Interviewer: A tryptophan on a helix, with other aromatic residues around it, marks this site on the Activator of Hsp90 ATPase homolog 1-like protein from Flavobacteriales.

The target sequence is: MHDNVVIKQRVNAPADKVWNALTDKAQMKNWYFDIDDFSTDLHTEFSFYESGGENKYRHQGQILEVIPQEKLKYSWTYPEFSKEKTIVKWNLQDEGDQTLVILTHKGLEYLEHLGEEFSKDSFDRAWTEIVSIKFKNYIEQ

The starting minibinder is: NEEEEKELEELEKTEEFKKVAKEVLEKSRKAPLGRFLDDPKDIRQFLEALAKREIERRRAEAQQ

In silico complex, binder last:
């Protein structure tokens, strides 16, 4: 069994503000991806290419669970590389004026064979950039 | 906390940390998620986050 990627980051904002940044596609453009077809409606699908690249890695996700201000869970696949599905989950823990954000990405062992760029370490670094730097900084500005 | 800040500052000065930081930035440019860091301030924050995790790893090892 392989370990999941888990990023824990406390953000100096209340959970409703953090939730809006997480789920509003206009806000996402500032810290995440530009996902024109994003919606939190259950089972909707969305797709996008990697940030800052040459559109080599098309990502496809599907909304699996939404609990406002608490949980956003979606599948995460690379349809041009593998049929295996991974799962990304965001949990928000309300701490009053602060929110503890927990990002979990599991199922990555099914992608390892595609190369070093699909390793757990590769995703860990990228999620650290996204969650601990871009997301946190955007919300706290 | 203040103890963590001092340990972070010392770790960031080591040649081992500098080598790891350079390697990490190069690998981030090739990741399937892509590249998010192009502002020097964001890059520094990223490296500090890595240093903090390394400090926590060392503390866990010292307690075993």
């Amino acid at each position: 069994m392989h370990d999941n990627v888990v990023i824990k980051q406390r953000v100096n904002a209340p959970a409703d503000k953090v939730w809006n940044a997480l789920t509003d596609k206009a806000q996402m453009k500032n810290w995440y991806f530009d996902i024109d077809d994003f919606s939190t409606d259950l089972h909707t699908e969305f797709s996008f290419y990697e940030s800052g690249g040459e559109n080599k890695y098309r990502h496809q996700g599907q909304i699996l669970e939404v609990i406002p201000q608490e949980k956003l869970k979606y599948s995460w696949t690379y349809p041009e590389f593998s049929k295996e599905k991974t799962i990304v989950k965001w949990n928000l823990q309300d701490e009053g004026d602060q929110t503890l954000v927990i990002l979990t990405h599991k199922g990555l062992e099914y992608l390892e064979h595609l190369g070093e760029e699909f390793s757990k370490d590769s995703f860990d670094r990228a999620w650290t950039e996204i969650v601990s730097i871009k997301f946190k900084n955007y919300i706290e500005q | 906390n203040e103890e963590e800040e001092k340990e972070l500052e010392e770790l960031e000065k080591t040649e081992e940390f500098k080598k790891v930081a350079k390697e990490v930035l190069e690998k981030s440019r090739k990741a399937p998620l892509g590249r998010f860091l192009d502002d020097p301030k964001d890059i520094r924050q990223f490296l500090e986050a890595l240093a903090k995790r390394e400090i926590e790893r060392r503390r866990a090892e010292a307690q075993q």

How do they fit together?

Designer: All structures and binding changes here are computed predictions, not laboratory measurements. That tryptophan is the target's W127. A binder loop carrying P32, L33 and F36 lies across the aromatic patch around it, while the binder's second and third helices meet the helical stretch from target D124 to N137.

Interviewer: Is the G34R variant going to bind the target worse?

Designer: No, it is predicted to bind better. The binder's loop glycine only grazes target E50 and S51. Arginine forms salt bridges with target E50 and E54, and its backbone hydrogen-bonds to that of S51. The binder's neighbouring L33 and R35 give up their own bonds to that backbone, R35 gains contacts with target W31 and Y32, and binder S28 loses a hydrogen bond to target E129. Matching an acidic patch with a positive charge probably helps. This variant becomes the parent sequence.

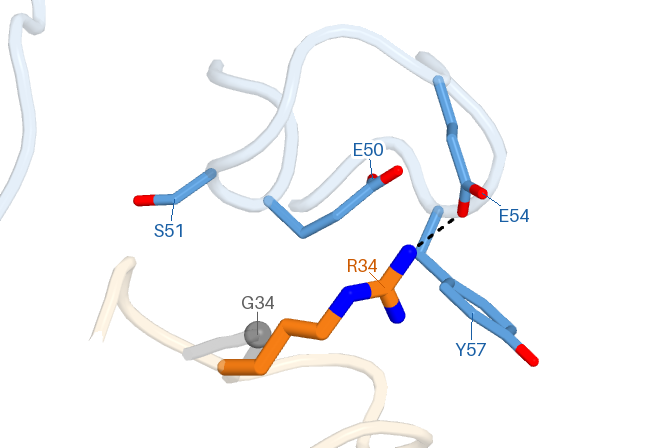
G34R beside target E50, S51, E54 and Y57, with the old side chain in gray, the new one in orange and target residues in blue. These views use one predicted model apiece and draw its polar contacts as dashes; a bond that most other predictions lack is treated as absent in the text.

Interviewer: Is the F36Y version a better binder than the parent sequence?

Designer: No, the predictions put them on par. Although binder F36 is well packed in the starting design, with R34 in place it merely brushes target S51. Tyrosine does the same, and its hydroxyl finds no partner on the target. F36 stays.

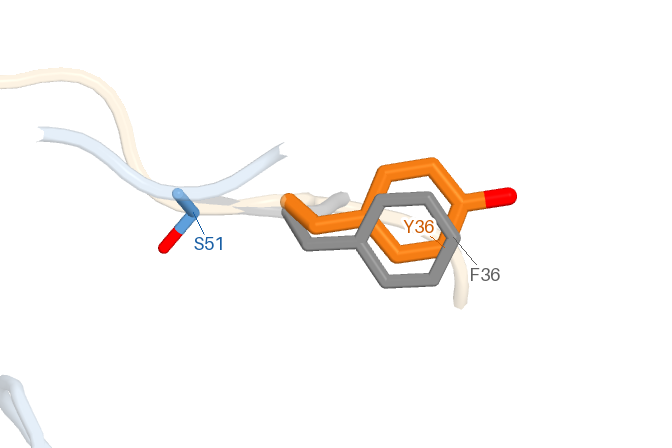
F36Y next to target S51.

Interviewer: After L50V, does binding go down?

Designer: No, predicted binding goes up instead. Leucine and valine at this position on the binder's third helix both rest against target R125 and T128, so the contacts don't explain the gain. V50 joins the parent sequence.

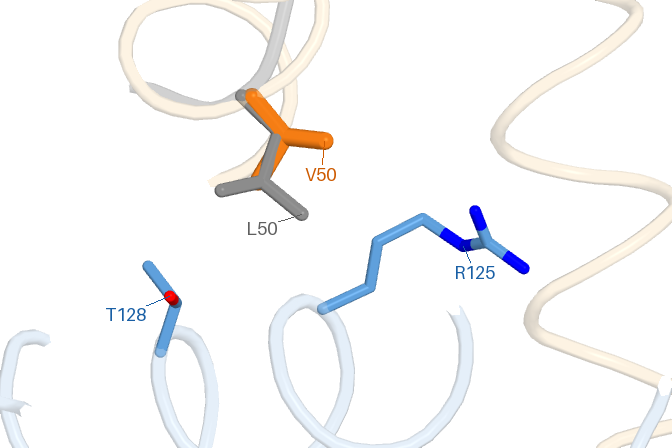
L50V with target R125 and T128.

Interviewer: Will F36G let the binder engage the target more strongly?

Designer: No, about as strongly in the model. Glycine trades a glancing contact with target S51 for a backbone hydrogen bond to target E129, while binder R35 loses its salt bridge to that glutamate. The ring appears dispensable in this background, but the parent sequence is unchanged.

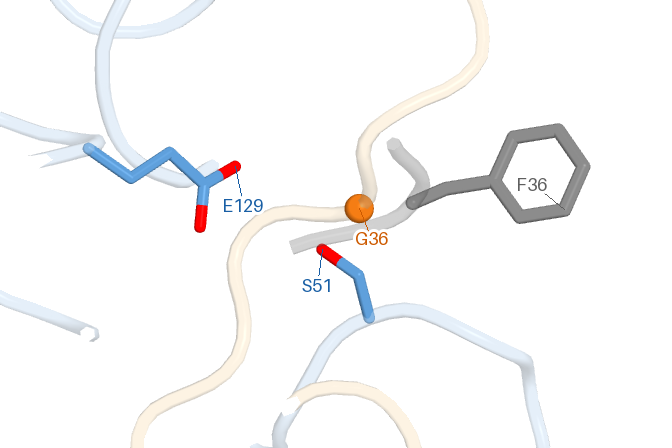
F36G with target S51 and E129.

Interviewer: How does A31S+R34F+R35N+Q45E affect recognition of the target?

Designer: Recognition is predicted to suffer. Binder F34 lies against target G52, without arginine's salt bridges to E50 and E54. Binder N35 keeps a hydrogen bond to the backbone of target Y32 but loses the long side chain's packing and its bridge to E129. Binder S31 remains peripheral, and E45 still bonds to target N137. The lost arginines are plausible causes, though simultaneous substitutions prevent blaming any one. None is kept.

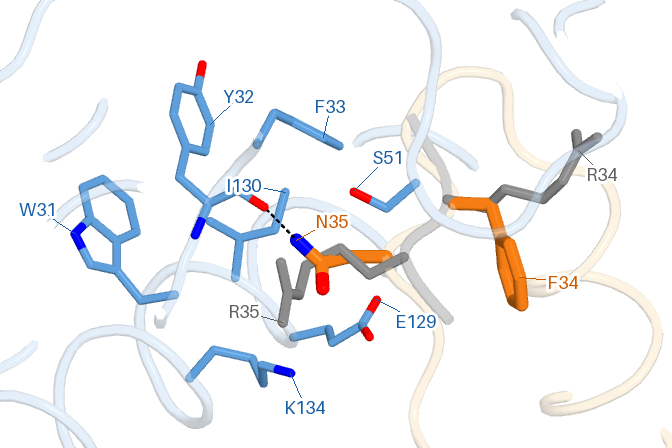
R35N and R34F, with target residues including Y32, F33, S51 and E129.

Interviewer: Would the F46Q variant outcompete the parent sequence for the target?

Designer: No, it is expected to lose by a wide margin. Binder F46, on the third helix, packs against target R125, E129 and I133, whereas glutamine hardly reaches them. Binder D42 and V50 also lose some packing. Even charged residues have hydrocarbon stems, and a broad nonpolar ring probably covers those better than an amide can. F46 stays.

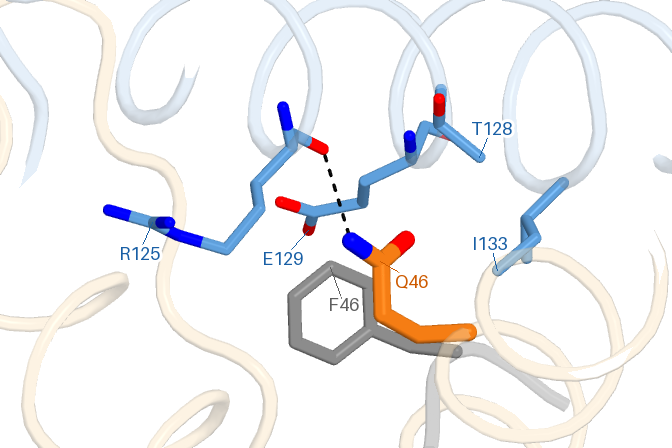
F46Q with target R125, T128, E129 and I133.

Interviewer: Is P32L+F36N+Q45K+R53N going to bind worse?

Designer: Yes, far worse by prediction. In the parent sequence, P32 nestles against target Y57, Y78, E117 and F118, Q45 bonds to target N137, and R53 pairs with target D124, while F36 makes little contact. The variant cannot be placed reliably on the target, so its contacts are unknown and the damage can't be assigned to one substitution. It is set aside.

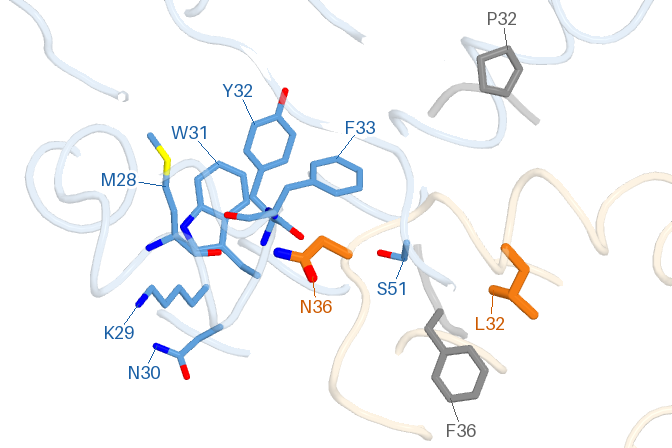
P32L and F36N laid onto the parent sequence's pose, with target residues including W31, Y32, F33 and S51.

Interviewer: Does R35K make a better binder than the parent sequence?

Designer: No, they are computed to be on par. Lysine keeps this loop position's packing against target Y32, F33, E129 and I130, along with the hydrogen bond to Y32's backbone. It lacks arginine's bond to target W31 and bridge to E129, which suggests those polar contacts add little. R35 stays.

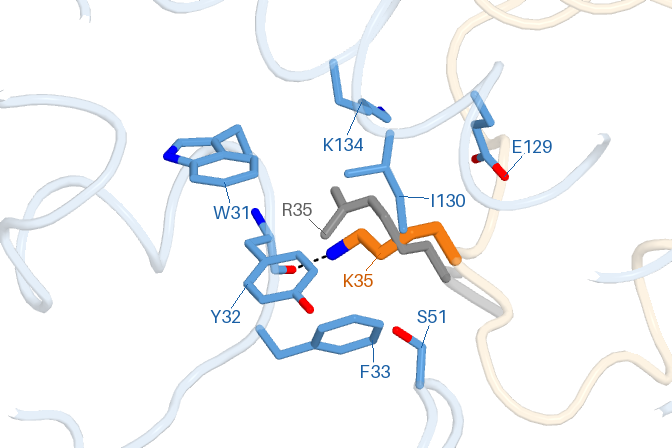
R35K with target residues including W31, Y32, F33, E129 and I130.

Interviewer: After P32W, does binding drop?

Designer: Yes, predicted binding drops steeply. Besides fitting against the target's aromatic rings, the binder's proline makes a backbone hydrogen bond to target H59. With tryptophan, no trustworthy bound arrangement emerges. Proline is compact and restricts the backbone, so the substitution may crowd the site, loosen the loop, or both. P32 is retained.

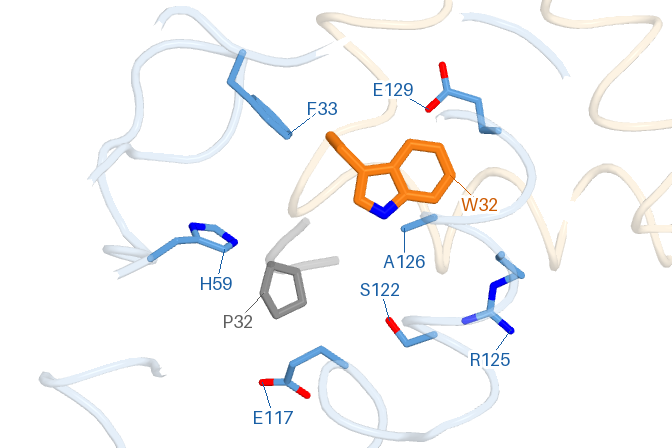
P32W laid onto the parent sequence's pose, with target residues including H59, E117, S122 and R125.

Interviewer: Will S28E+A31T+P32L+R35K let the binder engage more strongly?

Designer: No, far less strongly, according to the prediction, and the binder's placement is too uncertain to read contacts from. Binder S28 and A31 only skim the target in the parent sequence, and R35K alone is neutral. Suspicion falls on P32L, since every variant replacing that proline fares very badly, but it isn't isolated here. The parent sequence stands.

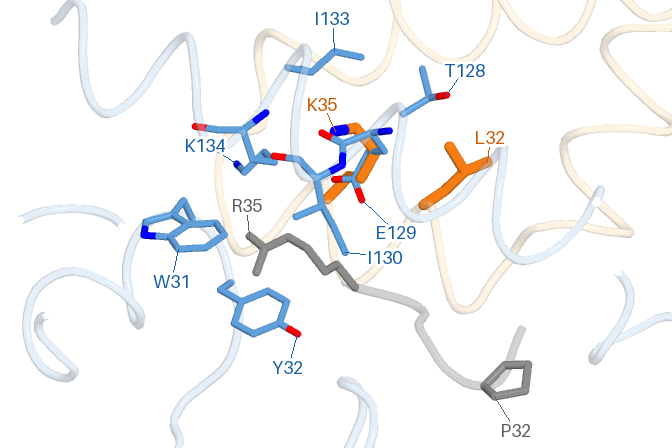
R35K and P32L laid onto the parent sequence's pose, with target residues including W31, Y32, E129 and I130.

Interviewer: What does V50Y do to recognition?

Designer: Modelled recognition suffers. Tyrosine meets target R125 and T128 just as valine does. Elsewhere, binder R35 loses contact with target E129, and binder K27 comes near the similarly charged target R125. Since valine beats both leucine and tyrosine, this position may prefer a compact side chain, though its own contacts don't show why. V50 stays.

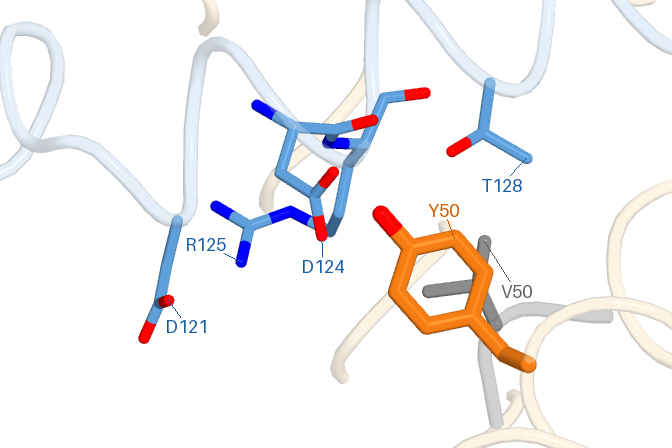
V50Y with target D121, D124, R125 and T128.

Interviewer: Would L33W outcompete the parent sequence?

Designer: No, it is predicted to lose heavily. Binder L33 sits in a hydrophobic pocket formed by target F33, F48, W76, F123, A126, W127 and I130. Tryptophan reaches most of these, exchanging F48 for H59, but the adjacent binder R34 loses its salt bridge to target E50 and its backbone bond to S51. The larger ring seems to fit only by disturbing the loop. L33 stays.

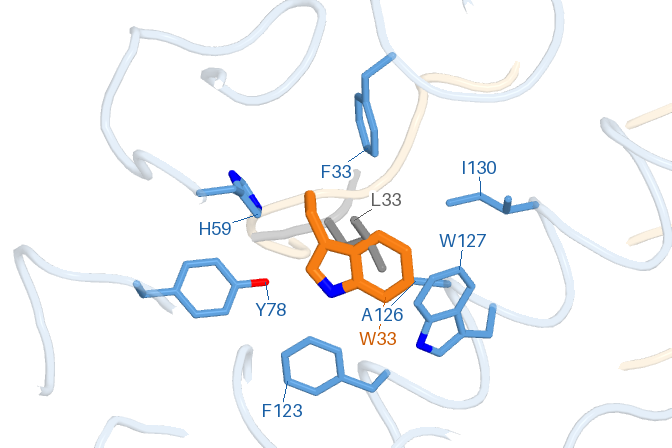
L33W with target residues including F33, H59, F123, W127 and I130.

Interviewer: Is the L33I variant going to bind worse?

Designer: Yes, it is expected to bind worse. Isoleucine still meets target W76, F123, A126 and W127 and adds H59, but loses F33, F48 and I130. It is the same size as leucine and branches closer to the backbone, so the pocket apparently selects for shape as well. Leucine is kept.

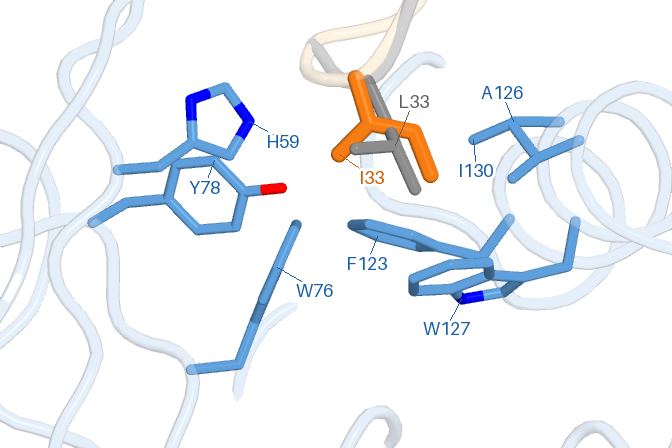
L33I with target residues including H59, W76, F123 and W127.

Interviewer: Is the Q45E version a better binder?

Designer: No, it is on par in the predictions. On the binder's third helix, glutamate preserves glutamine's packing against target I133 and its hydrogen bond to N137. That suggests the loss with A31S+R34F+R35N+Q45E involves the other substitutions. Q45 stays.

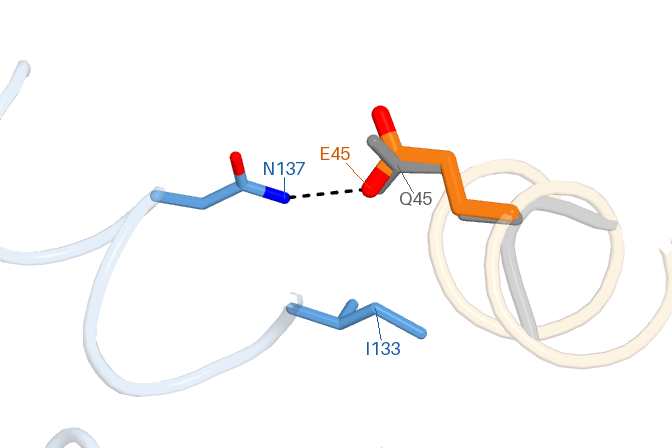
Q45E with target I133 and N137.

Interviewer: After Q45Y, does binding go down?

Designer: Yes, computed binding goes down. Tyrosine lies against target S132 and I133 but gives up the hydrogen bond to N137, and binder R35 loses contact with target E129. Glutamine and glutamate both make that N137 bond, so its absence is a reasonable explanation. The substitution is dropped.

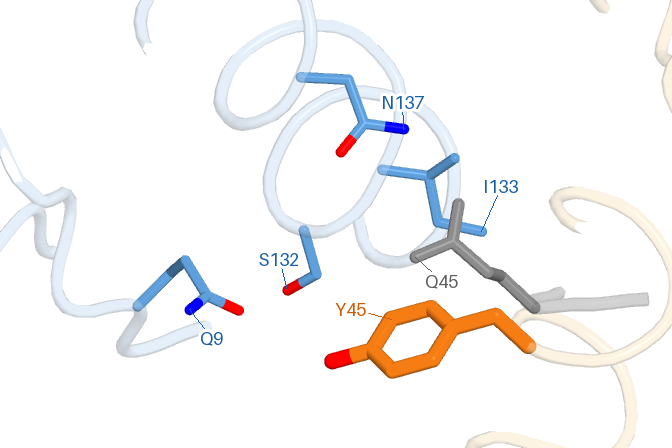
Q45Y with target Q9, S132, I133 and N137.

Interviewer: Will R35M+F36G+D42L+A49I let the binder engage the target more strongly?

Designer: Yes, more strongly by prediction. In the binder's loop, M35 keeps the packing against target Y32, F33, E129 and I130. It gives up arginine's polar bonds but also removes a positive charge near target K134. Binder G36 only grazes target S51. On the third helix, L42 loses aspartate's salt bridge to target K134 and makes little contact, while I49 packs against target T128 and I133, where alanine scarcely reached T128. Added nonpolar contact and reduced repulsion may both help, but the gain belongs to the set, which is carried forward whole.

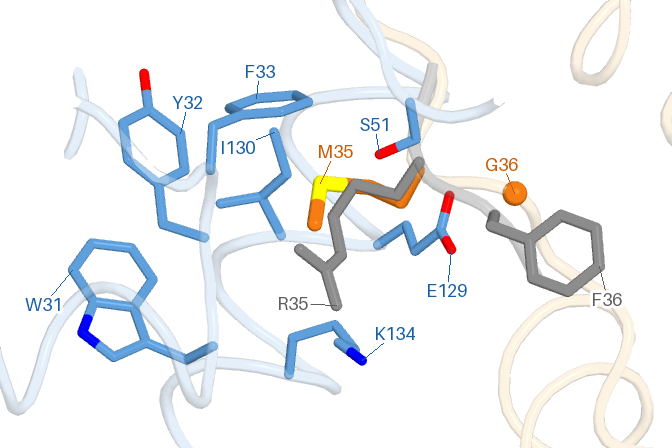
R35M and F36G with target residues including Y32, F33, S51, I130 and K134.

Interviewer: Which design comes out best overall?

Designer: The one carrying G34R+R35M+F36G+D42L+A49I+L50V. It is predicted to bind far better than the start, and its interface is modelled with confidence.

Its sequence is: NEEEEKELEELEKTEEFKKVAKEVLEKSRKAPLRMGLDDPKLIRQFLEIVAKREIERRRAEAQQ

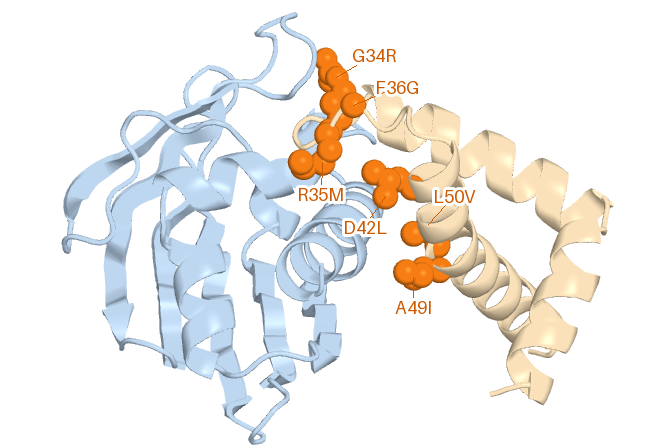
The whole final complex, with the target in pale blue, the binder in pale orange and side chains that differ from the start as orange spheres.

Interviewer: So what does this target want from a binder?

Designer: In the binder's loop, the predictions favor proline at 32 against target Y57, Y78 and F118, leucine at 33 in the pocket around target W127, and arginine at 34 facing target E50 and E54. Position 35 suits a long side chain, apparently with or without charge, and 36 needs no ring once R34 is present.

Along the binder's third helix, they favor a hydrogen-bond partner for target N137 at 45, phenylalanine at 46 and compact valine at 50. The best design also has I49 against target T128 and I133, and R53 paired with target D124, though neither is tested alone. The predictions argue against replacing the binder's P32, enlarging or rebranching L33, trading F46 for a polar amide, or putting tyrosine at 45 or 50.